# Reading a Helical Repeat Surface: An Antibody on a TPR Protein

One asparagine stands out on this target. It is a polar residue on a helix, and both chains of the antibody meet over it: the heavy chain (HC) lays an aromatic ring against it, while the light chain (LC) holds it through backbone hydrogen bonds and a tyrosine. Around it lie greasy helix positions, a few charged residues and a tail rich in tyrosine.

The target is a tetratricopeptide repeat protein from Bacteroidales, and the sequence shown may be one domain of it. Such repeats are helical hairpins that commonly serve as docking surfaces for other proteins. Structures and binding effects alike are computed, the effects being predicted from modelled interfaces rather than measured.

Target: MKNIQQIKDLVSSGSADEVIRATDEWILAGSRDADMAMALYLRGNAFRQKQQWGSAMNCYLQAIEIDPDGPATEAYRNAQDILAYYHKDYYNP

Starting design: VH: QVQLVETGGGLVQPGGSLRLSCEASEIDISKHMMTWVRQAPGKGLEWVSLIVGSSITDLSDSLKGRFTVSRDNSKNTMNLEMNSLRAGDTAVYYCARDLFLGSGGLEVWGQGTTVTVSS VL: AIQLTQSPSSLSASVGDRVTITCQATHDIHDYLNWYQQKPGKAPKLLIYDASKLHTGVPSRFSGSGFGTTFTFTISSLQPEDIATYFCHQTLLPPYIFGPGTKVEIK

Co-folded model of the target and the binder:
Amino acid sequence: MKNIQQIKDLVSSGSADEVIRATDEWILAGSRDADMAMALYLRGNAFRQKQQWGSAMNCYLQAIEIDPDGPATEAYRNAQDILAYYHKDYYNP
Amino acid sequence: QVQLVETGGGLVQPGGSLRLSCEASEIDISKHMMTWVRQAPGKGLEWVSLIVGSSITDLSDSLKGRFTVSRDNSKNTMNLEMNSLRAGDTAVYYCARDLFLGSGGLEVWGQGTTVTVSS
Amino acid sequence: AIQLTQSPSSLSASVGDRVTITCQATHDIHDYLNWYQQKPGKAPKLLIYDASKLHTGVPSRFSGSGFGTTFTFTISSLQPEDIATYFCHQTLLPPYIFGPGTKVEIK
Repeated sequence: MKNIQQIKDLVSSGSADEVIRATDEWILAGSRDADMAMALYLRGNAFRQKQQWGSAMNCYLQAIEIDPDGPATEAYRNAQDILAYYHKDYYNP
Repeated sequence: QVQLVETGGGLVQPGGSLRLSCEASEIDISKHMMTWVRQAPGKGLEWVSLIVGSSITDLSDSLKGRFTVSRDNSKNTMNLEMNSLRAGDTAVYYCARDLFLGSGGLEVWGQGTTVTVSS
Repeated sequence: AIQLTQSPSSLSASVGDRVTITCQATHDIHDYLNWYQQKPGKAPKLLIYDASKLHTGVPSRFSGSGFGTTFTFTISSLQPEDIATYFCHQTLLPPYIFGPGTKVEIK
């Protein structure tokens, strides 16, 4: 299982699929702490890069439940705004 | 054991307003995602809204502008403000604890409170 | 928005019969689908989450399967206490709608 800094480094390398795979283990094994909330936020960002908005928003909601003051709150709000704007013609997983 | 209790239902005329409350015991609702679901007589379940964290809410599009979901952490309650009520809002209103991580779903429900909108 | 259908809308079966209910989504929802049981006058109860995972305390005669757009809920041997309406529920994107429900009765 990678530590949170190793996951952050994977974000810099640009592979969304690698971030998603690395965070799978955190969801199964990790404590519900600030590192878990960060891992869920980064996982959500990876899904967003892949245009998988439903999966991204689900990750953000889980991160917000753990840490409502973390970056997932703004990320979820931004996703809501983007999807509401485009949802006039487009709102899709 | 975790319990949710809805209150505030009743008979109201069209155009009226009601405030529903969901009081939780054995959990701190500020730490959980909470959901409202309604069911009209003889009909299916309809998702109404969620609230999570300090400021994140979402509502069914058809109810935006008339309904508002909020939380009062000092009273450990989730609230649903309902305005401009109409016959189609007649339903039993349930609150539920929504878990996405772990058990995944609405695992704890209240008993429901009945709202009747009648001319 | 994502739409859900269920088939059949109602069914009657004998005690011991295998019962199968289908839920269909208009969009790929992966495994973000739950199943609920509701008995008359009662709040719903969670049975199955993430398409196939049994909620704690739910009898093993209940099962779920599927991925993507088509999901199946099965009662392997219908019992008298299983008289209820069964709902699927998608949890991928808001609005997090429920299916229209399937009423299950004993012949």

The asparagine is Asn58. HC Phe100 covers it, and LC Tyr32, Thr91 and Leu92 complete the grip. Antibody residues are numbered sequentially along each chain. Each mutant below is built on the running best, at first the starting design, and replaces it only if predicted to bind better.

## The second heavy-chain loop on the helices

Change: HC glycine 53 to tryptophan, with HC aspartate 58 to asparagine. Gly53 only brushes target Ile64 and Pro68, while Asp58 hydrogen-bonds to target Gln80. Predicted effect on the binder's hold on the target: much looser. The running best stands. The model finds no trustworthy placement for the mutant, so new contacts cannot be read. A large ring where glycine had no side chain may crowd the surface, though the loss of charge at 58 could also contribute.

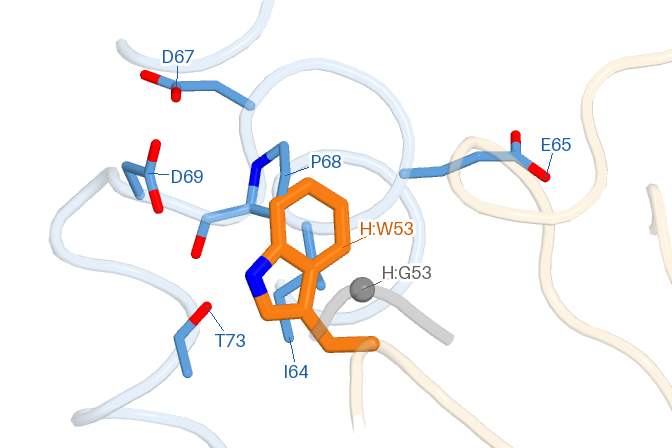
HC glycine 53 to tryptophan, with the old side chain gray, the new one orange and target residues including Ile64, Pro68 and Asp69 blue, the mutant being laid onto the earlier design's pose. In every panel, a dashed line is a polar contact in that particular model; the text goes by what most predictions agree on, which may be fewer bonds.

The next mutant combines HC valine 52 to isoleucine with LC leucine 93 to proline. Val52 rests against target Ile64 and Glu65, and Leu93 against Gly54 and Tyr91. With these changes, the predicted affinity of the binder for the target falls sharply, and the running best is kept. Again no reliable pose emerges. Proline restricts the backbone and may disturb the light-chain loop, but the two changes are not separated.

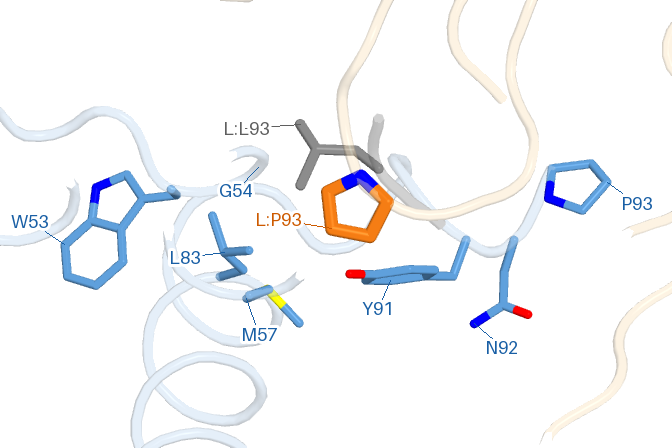
LC leucine 93 to proline, near target Gly54, Met57 and Tyr91.

HC isoleucine 56 to glycine comes with HC leucine 99 to isoleucine. Ile56 sits against target Thr73 and Tyr76; Leu99 just grazes Glu65. Once both changes are made, the binder is predicted to grip the target far more loosely than the running best does, so they are not carried forward. The new interface cannot be placed with confidence. Glycine removes the whole greasy side chain at 56, a plausible reason for the loss.

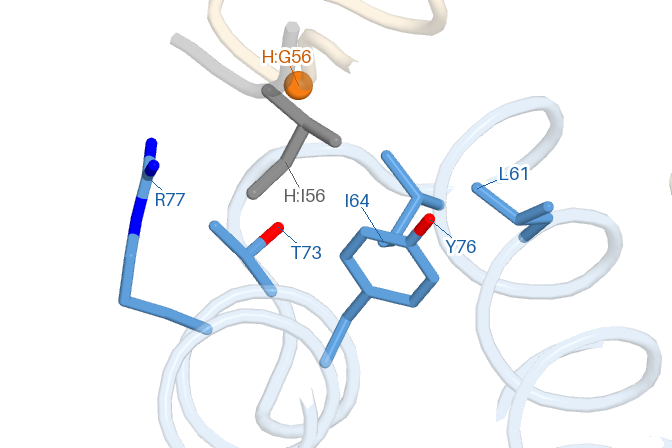
HC isoleucine 56 to glycine, laid onto the earlier design's pose, near target Ile64, Thr73, Tyr76 and Arg77.

## The first light-chain loop and the Gln80 corner

Change: LC histidine 30 to serine, with LC lysine 53 to arginine. His30 lightly touches target Gln52 and Ser55, and Lys53 has no lasting contact. Predicted effect on the binder's hold on the target: neither tighter nor looser, to any clear degree. The running best stays. Neither new residue holds a lasting contact, and HC Phe100 lets go of Gln62. Both altered side chains had little to lose, which may explain the small effect.

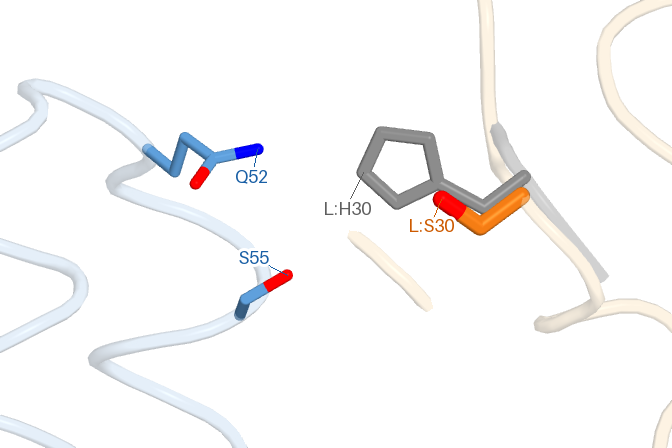
LC histidine 30 to serine, near target Gln52 and Ser55.

HC threonine 57 to leucine is paired with HC aspartate 58 to serine. Both old residues reach target Gln80, Thr57 through its backbone and Asp58 by a hydrogen bond. With this pair, the predicted affinity of the binder for the target falls by a large margin, and the running best is unchanged. The binder shifts, and neither new residue keeps a steady contact. HC Met33 now leans on Glu65 and LC Ala1 pairs with the backbones of Asp89 and Asn92, but LC Pro94 leaves Met57. Serine is shorter than aspartate and uncharged, which may cost the Gln80 contact.

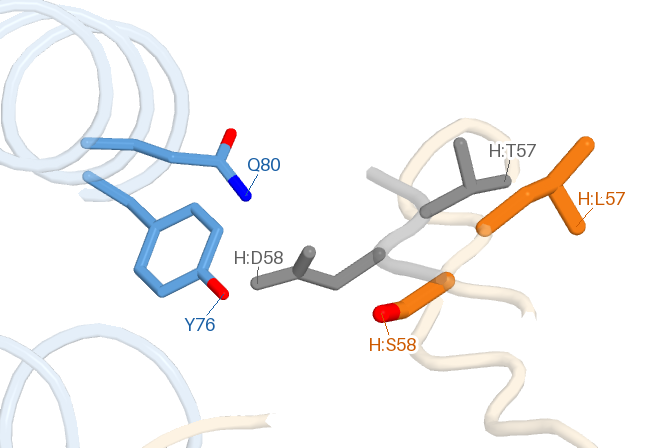
HC threonine 57 to leucine and aspartate 58 to serine, near target Tyr76 and Gln80.

## Isoleucine 56 and its neighbours

One mutant carries HC isoleucine 56 to proline and LC leucine 92 to isoleucine. Ile56 covers target Thr73 and Tyr76; Leu92 sits against Gly54 and bonds to Asn58 through its backbone. Once these changes are made, the binder is predicted to grip the target much more loosely than the running best does, and the running best is retained. With no dependable pose, the contacts cannot explain the result. Proline is a smaller, more rigid greasy residue and may fill the site poorly.

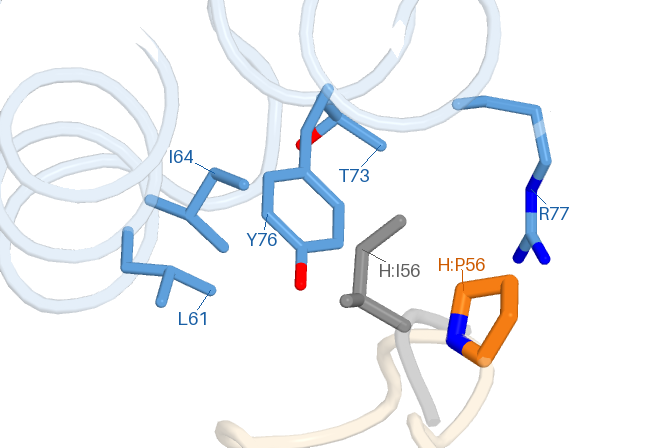
HC isoleucine 56 to proline, laid onto the earlier design's pose, near target Thr73 and Tyr76.

Change: HC isoleucine 56 to asparagine, with HC aspartate 58 to leucine. The first touches target Thr73 and Tyr76, the second hydrogen-bonds to Gln80. Predicted effect on the binder's hold on the target: far looser. The running best remains. No pose is convincing enough to show new contacts. The pair puts a polar group in a greasy site and a greasy group in a polar one, a likely mismatch.

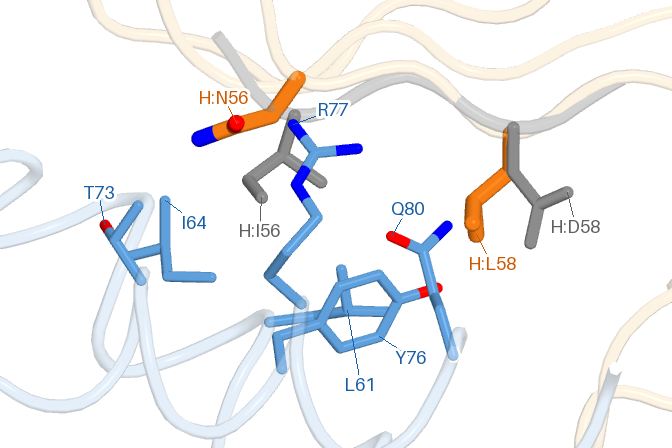
HC isoleucine 56 to asparagine and aspartate 58 to leucine, laid onto the earlier design's pose, near target Thr73, Tyr76 and Gln80.

HC glycine 53 to leucine joins HC phenylalanine 100 to valine. Gly53 skims target Ile64 and Pro68, while Phe100 covers Asn58, Leu61 and Gln62. With both in place, the predicted affinity of the binder for the target drops steeply, and neither is kept. The modelled placement is too uncertain to interpret. Valine is smaller than phenylalanine and lacks its ring, so it probably covers less, though the added bulk at 53 may matter too.

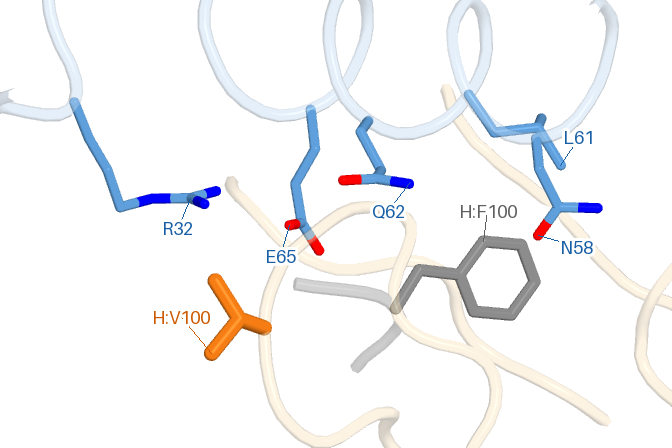
HC phenylalanine 100 to valine, laid onto the earlier design's pose, near target Asn58, Leu61 and Gln62.

## The Pro68 loop and the tyrosine tail

HC serine 54 to lysine is made with LC histidine 30 to aspartate. Ser54 barely meets target Pro68, and His30 lightly touches Gln52 and Ser55. Once both are made, the binder is predicted to grip the target more tightly than the running best does. This mutant becomes the running best. Lys54 forms a salt bridge with Asp69, an attraction of opposite charges that may well help. Asp30 keeps only a light touch on Ser55. Elsewhere, HC Asp58 bonds to Tyr91, HC Asp61 meets Pro93 and LC Ala1 pairs with the backbone of Asp89, while LC Pro94 gives up Met57.

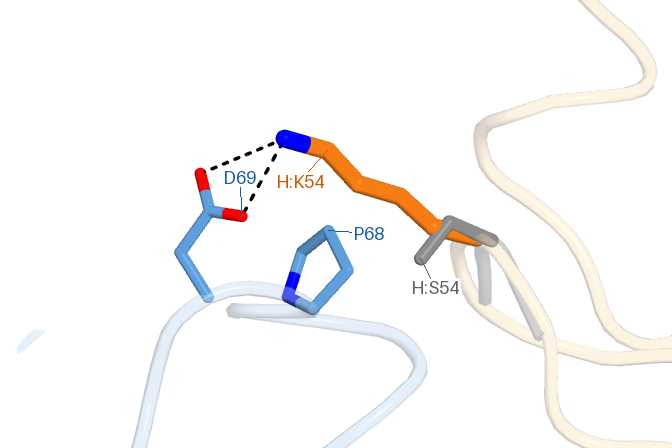
HC serine 54 to lysine, near target Pro68 and Asp69.

Change: LC proline 94 to arginine, with LC tyrosine 96 to isoleucine. In the new running best, Pro94 rests on target Tyr91, and Tyr96 brushes Leu61 and Tyr76. Predicted effect on the binder's hold on the target: looser. The changes are dropped. Arg94 hydrogen-bonds to Tyr76 and pairs with the backbone of Tyr90, HC Leu50 reaches Leu61 and LC Leu92 reaches Ser55. Ile96 has no steady contact, however, and the contacts of HC Asp58 with Tyr91, HC Asp61 with Pro93 and LC Ala1 with Asp89 disappear. Those losses may outweigh the gains.

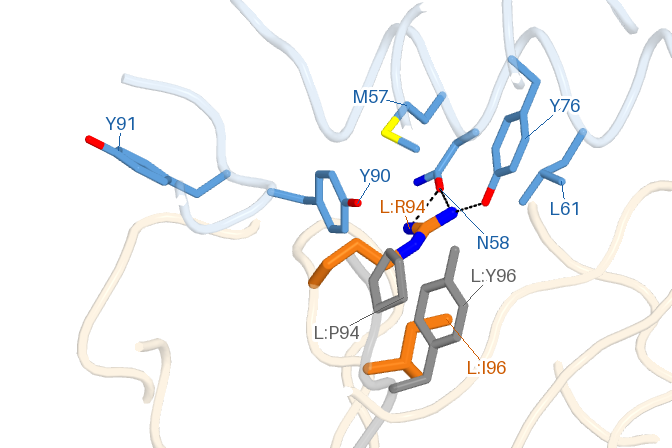
LC proline 94 to arginine and tyrosine 96 to isoleucine, near target Tyr76, Tyr90 and Tyr91.

LC histidine 27 to tyrosine is combined with LC proline 94 to isoleucine. His27 lies against target Tyr90, and Pro94 against Tyr91. With this pair, the predicted affinity of the binder for the target falls heavily, leaving the running best in place. The pose moves: Tyr27 meets Leu83 and His87, while Ile94 meets Tyr76 and Gln80 and bonds to Gln80 through its backbone. HC Asp58 loses Tyr91 and LC Ala1 loses Asp89. Both new side chains have partners, so the contacts alone do not explain so large a drop.

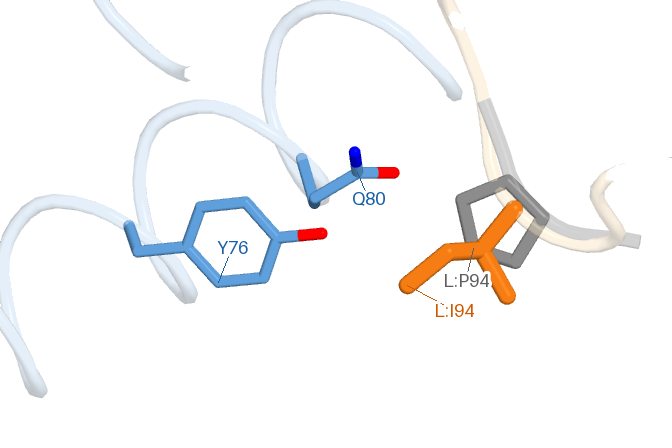
LC proline 94 to isoleucine, with the old binder laid onto the new pose, near target Tyr76 and Gln80.

HC methionine 33 to histidine accompanies the same LC proline 94 to isoleucine. Met33 covers target Leu61 and bonds to Glu65 through its backbone; Pro94 touches Tyr91. Once both are made, the binder is predicted to grip the target far more loosely than the running best does, and the running best holds. No trustworthy pose shows the new contacts. Histidine is more polar than methionine and may suit Leu61 poorly, but isoleucine 94 shares the doubt.

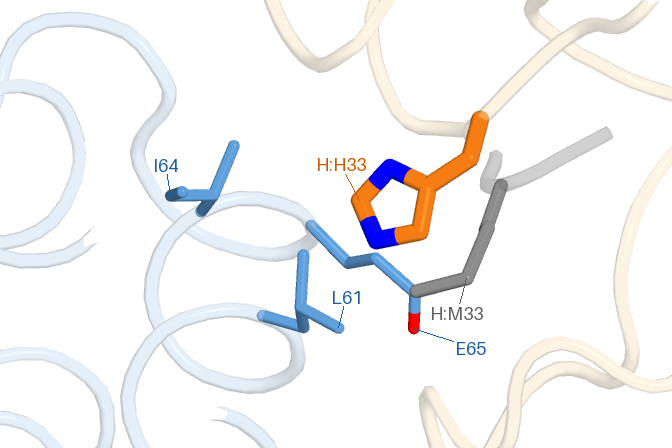
HC methionine 33 to histidine, near target Leu61, Ile64 and Glu65.

Change: HC serine 55 to arginine, with LC histidine 27 to phenylalanine. Ser55 hydrogen-bonds to target Arg77, and His27 lies on Tyr90. Predicted effect on the binder's hold on the target: looser. The running best is kept. Arg55 sits close to Arg77, where two positive charges likely repel. Phe27 moves to Pro93, HC Asp58 loses Tyr76 and Tyr91, and HC Asp61 loses Pro93.

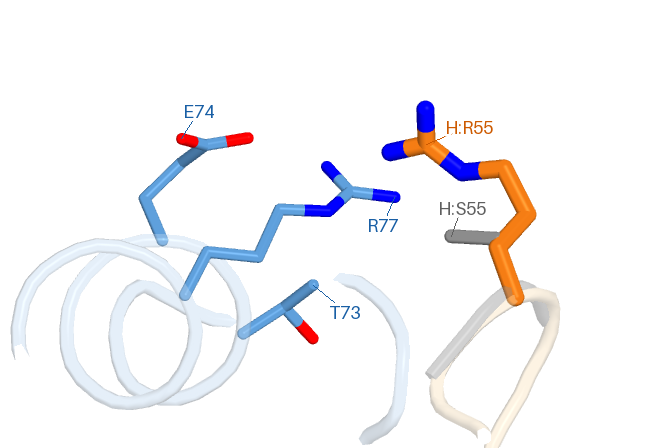
HC serine 55 to arginine, near target Thr73, Glu74 and Arg77.

## The third heavy-chain loop

HC threonine 57 to isoleucine is paired with HC aspartate 98 to asparagine. Thr57 grazes target Gln80, and Asp98 grazes Glu65. With these changes, the predicted affinity of the binder for the target rises, and the mutant becomes the running best. Neither new side chain holds a steady contact. Instead, HC Lys31 bonds to Arg32 through its backbone and HC Phe100 settles against Glu65 and Ile66, though HC Asp58 loses Tyr91. Removing a negative charge near Glu65 may ease repulsion; the share due to isoleucine 57 is unknown.

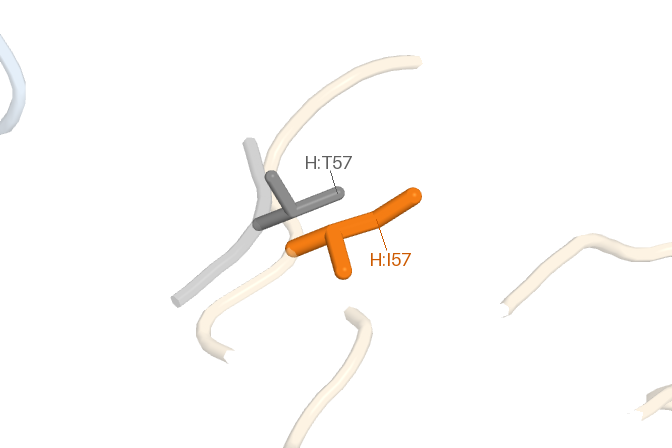
HC threonine 57 to isoleucine, with no target residue close enough to be drawn.

HC phenylalanine 100 to serine comes with LC leucine 93 to proline. Phe100 now covers target Arg32, Glu65 and Ile66; Leu93 touches Gly54, Tyr90 and Tyr91. Once both are made, the binder is predicted to grip the target far more loosely than the running best does, and they are set aside. Ser100 only skims Arg32, Gln62 and Glu65. Pro93 meets Gly54 and Met57 but not the tyrosines, and HC Lys31 and Asp61 lose their bonds to Arg32 and Pro93. Serine is probably too small to replace the ring.

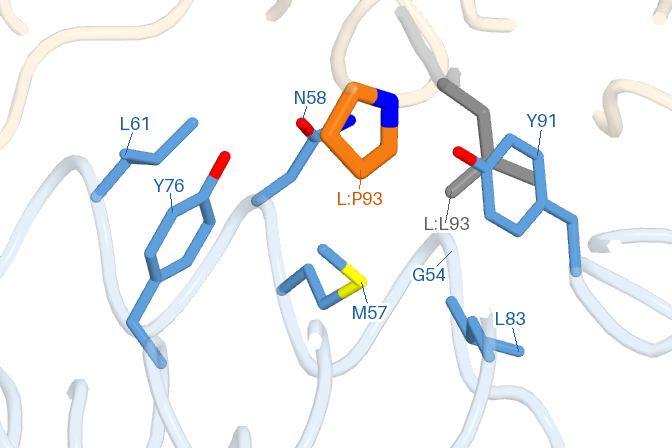
LC leucine 93 to proline, near target Gly54, Met57 and Tyr91.

Change: HC isoleucine 56 to threonine, with HC phenylalanine 100 to glutamate. Ile56 now spans target Ile64, Thr73, Tyr76 and Arg77, and Phe100 covers Arg32, Glu65 and Ile66. Predicted effect on the binder's hold on the target: looser. The running best stays. Thr56 keeps only Ile64 and Tyr76. Glu100 gains a salt bridge with Arg32 but leaves Glu65 and Ile66. HC Leu50 reaches Leu61 and HC Gly102 bonds to Gln62, while HC Lys31, Lys54 and Leu101 lose Arg32, Pro68 and Gly30. The new charge pair apparently does not repay the lost greasy cover.

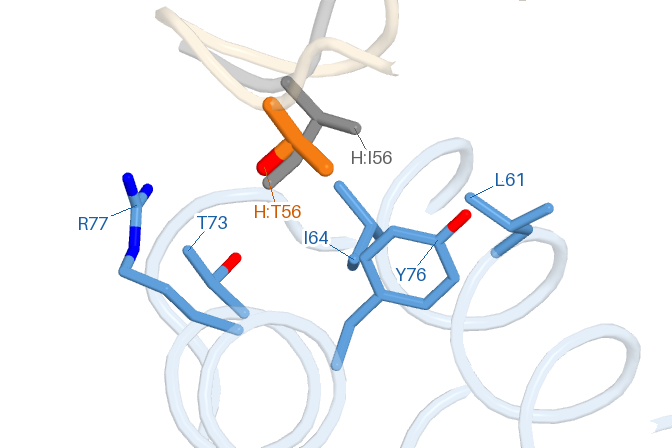
HC isoleucine 56 to threonine, near target Ile64, Thr73, Tyr76 and Arg77.

HC phenylalanine 100 to tyrosine is joined by LC tyrosine 32 to phenylalanine. Phe100 covers target Arg32, Glu65 and Ile66, while Tyr32 hydrogen-bonds to Ser55 and lies against Ser55 and Asn58. With this exchange, the predicted affinity of the binder for the target stays about where it was, and the running best is not replaced. Tyr100 bonds to the backbone of Ser31 and keeps Arg32 and Ile66; Phe32 keeps its packing but loses its hydrogen bond. HC Ser55 also bonds to Arg77 through its backbone. Both positions remain aromatic, which may be why so little changes.

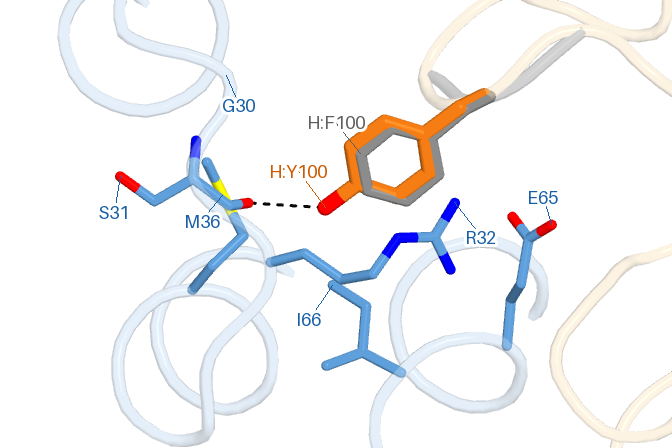
HC phenylalanine 100 to tyrosine, near target Ser31, Arg32, Glu65 and Ile66.

## The assembled interface

The overall best is the mutant that added HC isoleucine 57 and asparagine 98 to HC lysine 54 and LC aspartate 30. It is predicted to bind far better than the starting design, with a confidently modelled interface.

Final design: VH: QVQLVETGGGLVQPGGSLRLSCEASEIDISKHMMTWVRQAPGKGLEWVSLIVGKSIIDLSDSLKGRFTVSRDNSKNTMNLEMNSLRAGDTAVYYCARNLFLGSGGLEVWGQGTTVTVSS VL: AIQLTQSPSSLSASVGDRVTITCQATHDIDDYLNWYQQKPGKAPKLLIYDASKLHTGVPSRFSGSGFGTTFTFTISSLQPEDIATYFCHQTLLPPYIFGPGTKVEIK

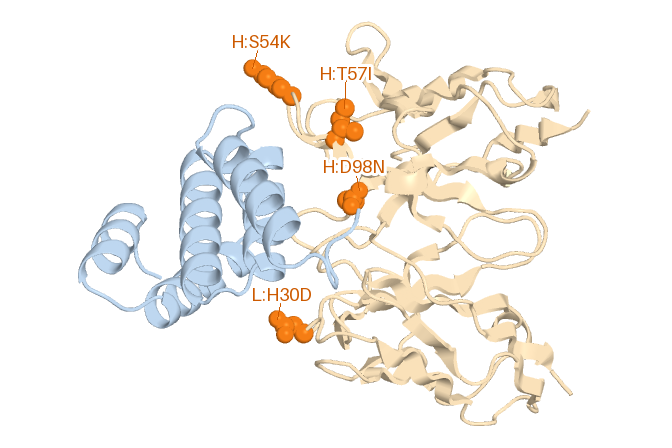
The whole final complex, with the target pale blue, the binder pale orange and the side chains that differ from the start shown as orange spheres.

## What this target wants from a binder

The predictions favor a greasy, well-filled centre. HC 56 wants isoleucine over Ile64, Thr73 and Tyr76: glycine, proline, asparagine and threonine all appear in weaker predicted binders, each beside another change. HC 100 wants an aromatic ring; tyrosine holds level, whereas valine, serine and glutamate accompany losses. HC Met33 suits Leu61, though histidine there was tried only with a second change.

Charge should match its surroundings. HC Lys54 facing Asp69 is favored, as is keeping HC Asp58 near Gln80 and Tyr76, since asparagine, serine and leucine all coincide with large predicted losses. Arginine at HC 55, close to Arg77, is best avoided, and so is bulk at HC 53.

On the light chain, the predictions favor leucine at 93 and proline at 94 against the tyrosine tail, and histidine at 27 over tyrosine or phenylalanine. Tyrosine or phenylalanine serves at 32 beside Asn58. These lessons remain tentative, because every mutant changed two positions at once.